Student: The target is Cryptochrome-1, with this sequence: MDYNVKKKHTVHWFRKGLRLHDNPSLREGLVDAKTFRCIFILDPWFAGALNVGINKWRFLLQCLSDLDASLKKLNSRLFVIKGQPAEALPKIFKMWGTTNFTFEEDPEPFGRVRDQNIKVMCREMGISVITHCTHTLYKLDKIININGGKAPMTYNLFHKLLECIEPPEEPVPTIDEDFLGGAVTPIEYDHNDIFGVPTLEELGFIEPNNLIRQNIWKGGETEALVRLQCHLERKEFIATYGKPQMTSHSLLASPTGLAPYLRFGCLSTRLFFSKLNNLYQKVNTKTI

The starting minibinder is: MTEKEFVKELKEFFSPDEWFNLLLIAAEFNPKLAKKFMKIFNEVMEDFEKEVEEYLEEEEEEE

Predicted starting complex, target first:
């Protein structure tokens, strides 16, 4: 009798999509996994010299620290890898005996090319790749294709196109300890030294002595979900005593806004849409 | 903050696909906002196409 069933060893690659909620590629990677490890790769392309983009990097490091904290609650850790993906990933796959590799698709054109090259490499190494396009509600290419190969240039044309497509998919459940089953993350005692989230100083930045601007947006999925809930509760209260109004300024750009969380994928666009839709339905029912 | 200042600050914050996503959300819940996002989306698409063309020209020169 041949009992040569290959055990599943998964690596999930965070790029955008810095969240555990509504992450179908992560969930599929964890199904029947023996081991799992979540990584983030600090590509030299992201590392800035001369303090360029320090606010963006501060937000990112806070997102990674929040992910690591959330993974700790699942008896796991975030593995921050320094280097370029094409060089780092083959070494990681060999070191950990990786069989399955998962990530959220990057909608940007340069990211798509990189991701295609990585998929080819994984095929050559016999590694199964699972991806989903979940940074946006729909792929831009889908809308362009329906519109005859061109982006819609007017609101009326755009609105008519939306009438021809299915509603966005509902978010998938957040991974939890029950979903993990027996899947484990091997963690060495020196994890923080080798794979820890770096500080801004370790990346070569010099923090200015101005605290006010540093705290406008605290990075992370945890903060994103708190902000979303607060906005929904405020809008529901106002709508009970008046007509609801969502403004882009208060929702996206203000100190309590959601823009950076959507940008880095700390807040799922599908969850955001779903919650807004439910609120809209609830408000319309009450005003009758 | 004026609406013009708001639009200028956000234009460079999101990629074309992300602006398209905001446009989709706005179209469902706020048509007036969606019309503003459509204008930004078109400008971002034009800027992005120019950047891609410049990138491809630089690679040709290096070869």
């Amino acid at each position: 009798m041949d009992y040569n069933v290959k055990k599943k060893h998964t690596v999930h690659w965070f790029r955008k999509g810095l969240r555990l909620h509504d992450n179908p590629s992560l969930r599929e990677g964890l199904v029947d996994a023996k081991t799992f490890r979540c990584i983030f790769i600090l590509d030299p392309w992201f590392a800035g010299a001369l303090n360029v983009g320090i606010n963006k990097w501060r937000f990112l490091l806070q997102c990674l620290s929040d992910l690591d904290a959330s993974l700790k609650k699942l008896n796991s850790r975030l593995f921050v890898i320094k280097g370029q993906p094409a060089e780092a990933l083959p070494k990681i796959f060999k070191m950990w005996g990786t069989t399955n590799f998962t990530f959220e698709e990057d909608p940007e054109p340069f990211g798509r090319v990189r991701d295609q090259n990585i998929k080819v490499m994984c095929r050559e190494m016999g590694i199964s790749v699972i991806t989903h396009c979940t940074h946006t509600l729909y792929k831009l290419d889908k809308i362009i294709n329906i519109n005859g190969g061109k982006a819609p240039m007017t609101y009326n044309l755009f609105h008519k196109l939306l009438e021809c497509i299915e509603p966005p998919e509902e978010p998938v459940p957040t991974i939890d300890e029950d979903f993990l089953g027996g899947a484990v993350t091997p963690i060495e005692y020196d994890h923080n030294d080798i794979f820890g989230v770096p500080t801004l100083e370790e990346l070569g930045f010099i923090e200015p002595n101005n605290l006010i601007r540093q705290n406008i947006w605290k990075g992370g999925e945890t903060e994103a979900l708190v902000r979303l809930q607060c906005h929904l509760e405020r809008k529901e209260f106002i709508a009970t005593y008046g007509k609801p109004q969502m403004t882009s300024h208060s929702l996206l750009a203000s100190p309590t806004g959601l823009a950076p969380y959507l940008r880095f994928g700390c807040l799922s666009t599908r969850l955001f849409f779903s919650k807004l839709n439910n609120l809209y339905q609830k408000v319309n029912t009450k005003t009758i | 903050m004026t609406e013009k200042e708001f639009v200028k600050e956000l234009k460079e914050f999101f990629s074309p696909d992300e602006w398209f996503n905001l446009l989709l959300i706005a179209a469902e819940f706020n048509p007036k906002l969606a019309k503003k996002f459509m204008k930004i989306f078109n400008e971002v698409m034009e800027d992005f196409e120019k950047e891609v063309e410049e990138y491809l020209e630089e690679e040709e020169e290096e070869e």

Tutor: All structures and outcomes here are computed predictions, plausible but unverified by experiment.

Student: The first candidate makes the binder replacements L22Y, A27I and M38W. L22 touches target L252, A27 touches target F158, and M38 meets target T154 and F158. What happens?

Tutor: Computed binding goes down, and no reliable bound arrangement emerges. All three side chains grow, so crowding is possible, but none can be singled out.

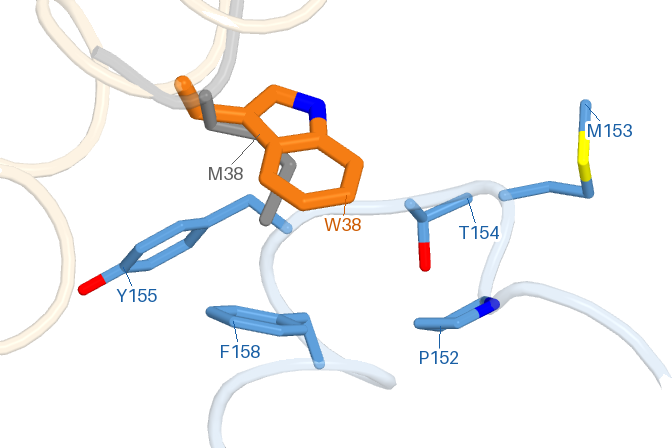
M38W is shown near target T154, Y155 and F158, with the old side chain gray, the new one orange and target residues blue. The close-ups each come from a single predicted structure, whose polar contacts are dashed; a bond that most other predictions lack is treated as absent in the text.

Student: What about F6L with S15P? F6 lies against target S248, H249 and A253, and loop residue S15 against target E108.

Tutor: The pair is predicted to impair binding and leaves the placement uncertain. Leucine may cover less surface, or proline may distort the loop.

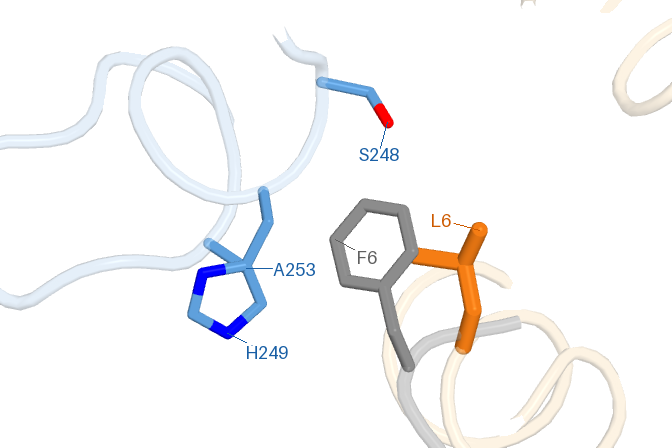
F6L is overlaid on the parent pose beside target S248, H249 and A253.

Student: Next are F13L and I25R. F13 contacts target A259, P260 and R263, while I25 contacts target L137 and F272.

Tutor: This candidate is inferior by the score. Its contacts are unresolved, though arginine plausibly suits those nonpolar neighbors poorly.

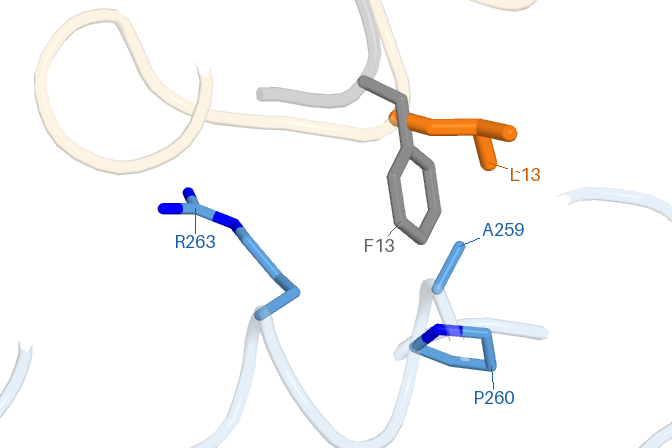
F13L is overlaid on the parent pose near target A259, P260 and R263.

Student: And F20W with F41V? F20 rests on target L140, I143 and F158, and F41 on target L140 and A151.

Tutor: Computed binding falls, with no dependable pose. Enlarging one side chain and shrinking the other may upset their shared fit around target L140.

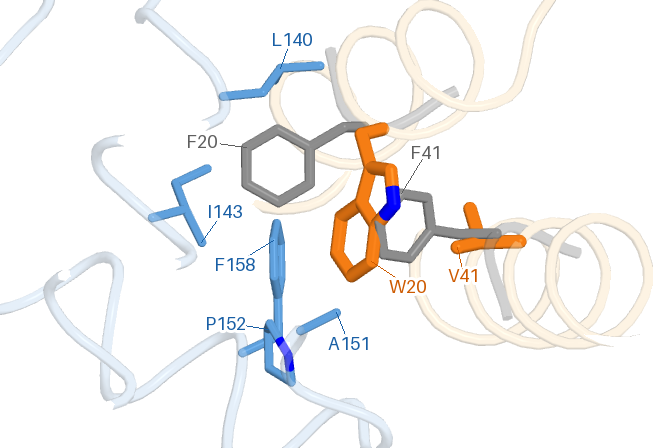
F20W and F41V appear with target L140, I143, A151 and F158.

Student: M38F, F48Y and E51Q all lie in the binder's third helix. M38 touches target T154 and F158, F48 touches target P109, and E51 has no lasting contact.

Tutor: Together they are predicted to improve binding, giving a new parent sequence. F38 keeps methionine's partners and adds target M153 and Y155. Y48 stays on P109, and Q51 remains free. The ring at 38 may fit this aromatic patch well, though its effect is not isolated.

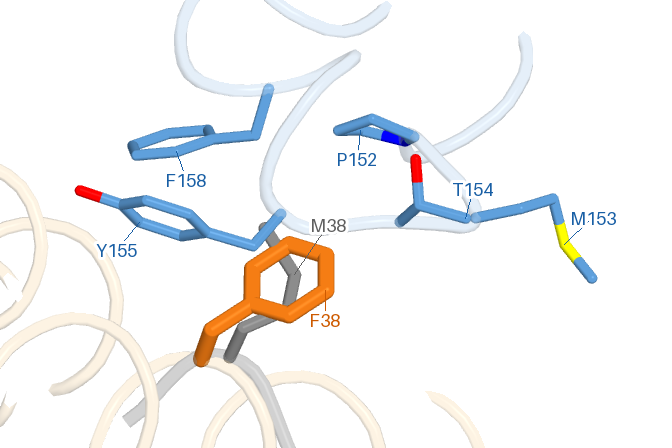
M38F is shown with target M153, T154, Y155 and F158.

Student: How about E9Q, F20A and A34I? E9 grazes target K56, F20 covers the target's L140 and F158 patch, and A34 touches target Y155.

Tutor: Computed binding drops sharply, and the binder cannot be placed reliably. Losing the large nonpolar ring at 20 is a likely contributor.

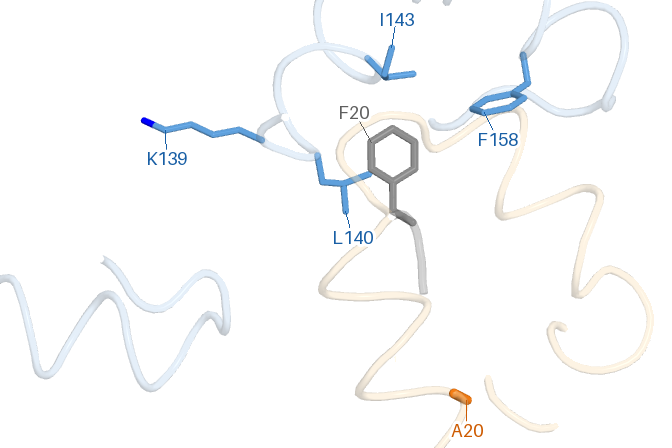
F20A is overlaid on the parent pose near target L140, I143 and F158.

Student: What of F13M and E28I? F13 now meets target K56, R263 and F264, and loop residue E28 meets target F273.

Tutor: They are inferior by the score. M13 touches target P260 and R263 and keeps a backbone hydrogen bond to R263. I28 still touches target F273, but binder F29 loses it. Flexible methionine may be a poor substitute for a flat ring.

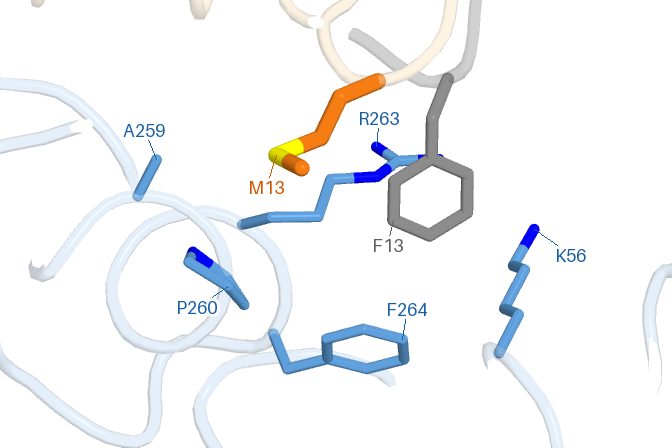
F13M appears among target K56, P260, R263 and F264.

Student: Next come I25L, K32I and F41Y. On the target, the old residues touch L137 and F272, P244, and L140, respectively.

Tutor: These are predicted to impair binding greatly. With no trustworthy pose, contacts cannot explain why.

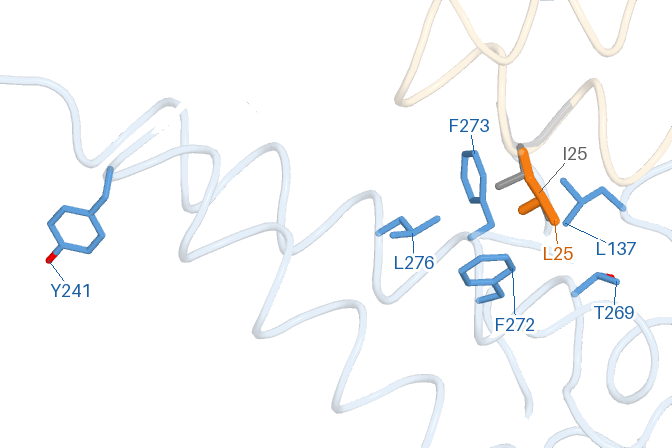
I25L is shown near target L137, F272 and F273.

Student: What about D17S and L23V in the second helix? D17 touches target P107 and L140 and forms a salt bridge with R112. L23 touches target F158.

Tutor: Computed binding goes up, and both enter the parent sequence. S17 gives up the salt bridge but hydrogen-bonds to target E108 and the P107 backbone, while V23 retains target F158. A small hydroxyl may suit this loop better than a negative charge near E108.

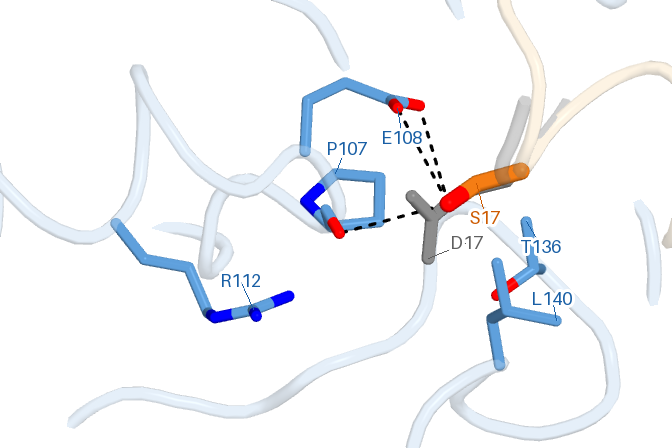
D17S appears beside target P107, E108 and R112.

Student: And E3R, L24F and K35P? E3 hydrogen-bonds to target S248, L24 meets target L137, Y138, F158 and L162, and K35 rests on target Y155.

Tutor: This set is inferior by the score. R3 loses the hydrogen bond, F24 trades target F158 for P168 and F273, and P35 still touches target Y155. The lost bond, the bulkier ring or proline straining the helix could each be responsible.

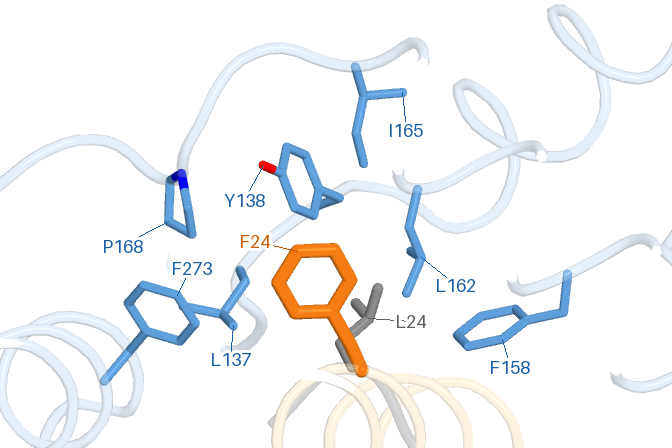
L24F is shown with target L137, Y138, F158, L162, P168 and F273.

Student: How do F13K and A26G fare? F13 sits against target A259, P260 and R263, and A26 just brushes target M246.

Tutor: Computed binding goes far down, with no clear bound position. Lysine may be repelled by target R263, and glycine may loosen the second helix.

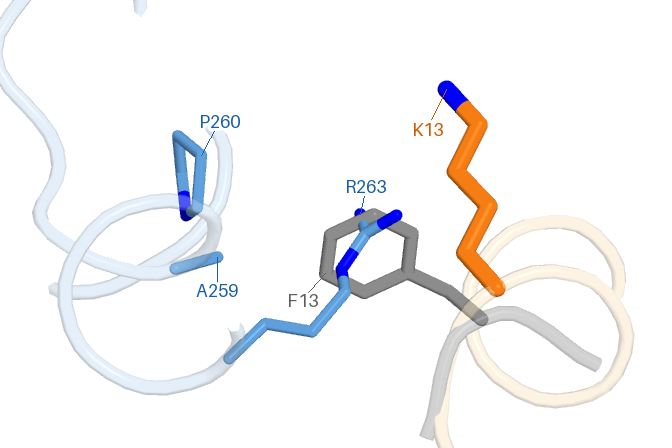
F13K appears beside target A259, P260 and R263.

Student: Then F6M with F41Y? F6 touches target H249, L252 and A253, and F41 touches target L140.

Tutor: Predicted binding is essentially unchanged, so the parent sequence stays. M6 lies on target S248, H249 and A253, apparently an adequate substitute, while Y41 has no persistent contact. This suggests F41Y alone does not explain the large drop alongside I25L and K32I, although the parent differs.

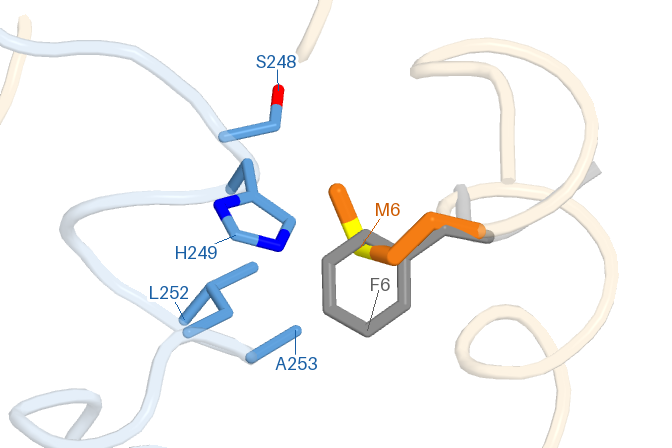
F6M is shown near target S248, H249, L252 and A253.

Student: What about L24V and M45Q? L24 contacts target L137, Y138, F158 and L162, while M45 only skims target L140.

Tutor: This candidate is superior by the score and becomes the parent sequence. V24 keeps those partners except F158, and Q45 makes no stable contact. Binder F20 gains target Y138, and binder V23 gains target Y155. The smaller valine may let its neighbors settle closer.

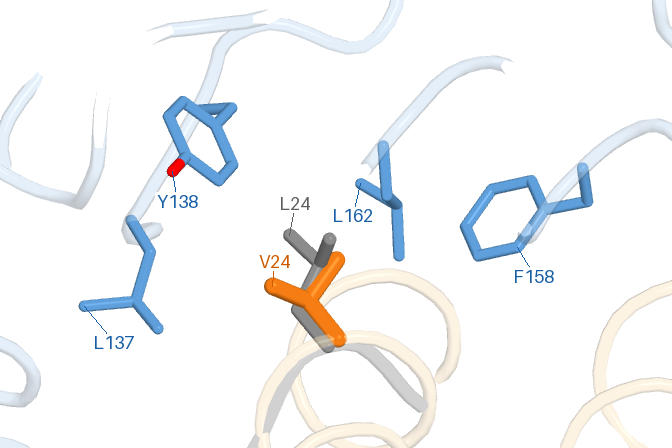
L24V appears with target L137, Y138, F158 and L162.

Student: And S15D with Y48K? S15 hydrogen-bonds to target E108, and Y48 lies on target P109 and F110.

Tutor: They are predicted to improve binding, and both carry forward. D15 forms salt bridges with target K16 and R263, which probably outweigh repulsion from nearby E108. K48 keeps only target P109.

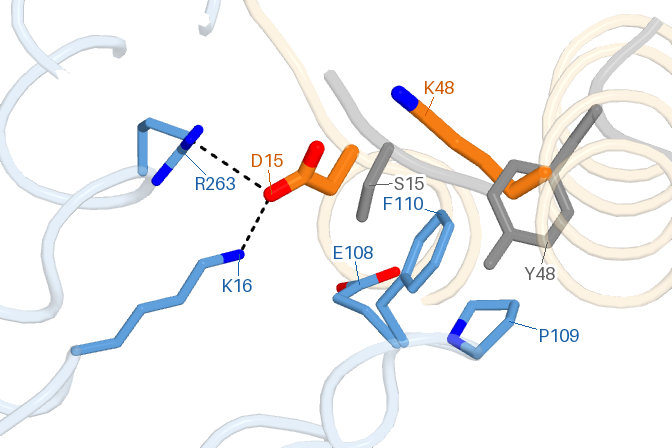
S15D and Y48K are shown with target K16, E108, P109, F110 and R263.

Student: What happens with F20L and A27M? F20 now touches target T136, Y138, L140 and F158, while A27 hardly reaches target Y155, H159 and L162.

Tutor: Computed binding goes down. M27 engages those three and target F158, but L20 keeps only F158. The added packing apparently cannot make up for the lost ring.

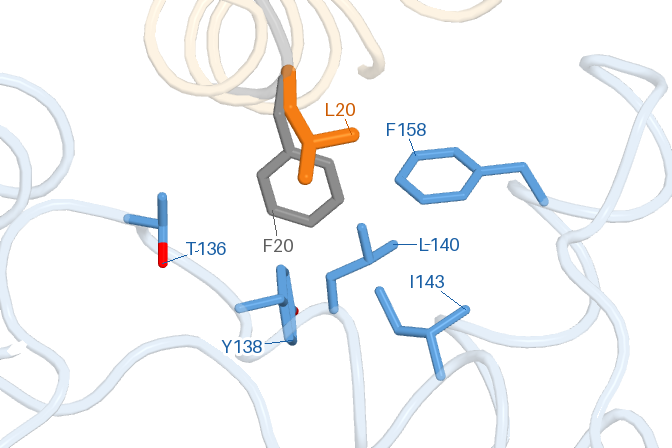
F20L appears among target T136, Y138, L140 and F158.

Student: Which design is best overall?

Tutor: The one carrying S15D, D17S, L23V, L24V, M38F, M45Q, F48K and E51Q. It is far superior to the start by the score, with a confidently predicted interface: MTEKEFVKELKEFFDPSEWFNLVVIAAEFNPKLAKKFFKIFNEVQEDKEKQVEEYLEEEEEEE

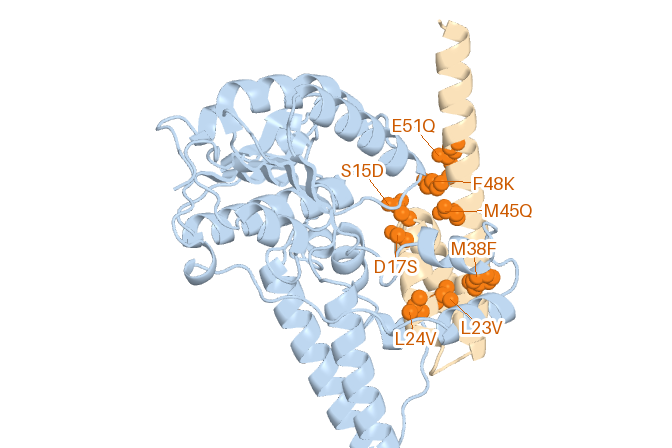
The final complex shows the target in pale blue and the binder in pale orange, with side chains that differ from the start as orange spheres.

Student: So what does this target want?

Tutor: Because the replacements come in groups, individual preferences are inferences. The predictions favor phenylalanine at binder position 13 near target P260 and R263, at 20 against target Y138, L140 and F158, and at 38 against target M153, Y155 and F158. They favor compact valines at 23 and 24, with isoleucine retained at 25 beside target L137 and F272. Position 6 seems to accept phenylalanine or methionine.

On the polar side, they favor aspartate at 15, facing target K16 and R263, and serine at 17, beside target E108. They disfavor candidates that remove the rings at 13 or 20, put positive charge at 13 or 25, enlarge 20 or 38 to tryptophan, or introduce proline or glycine into the contacting helices.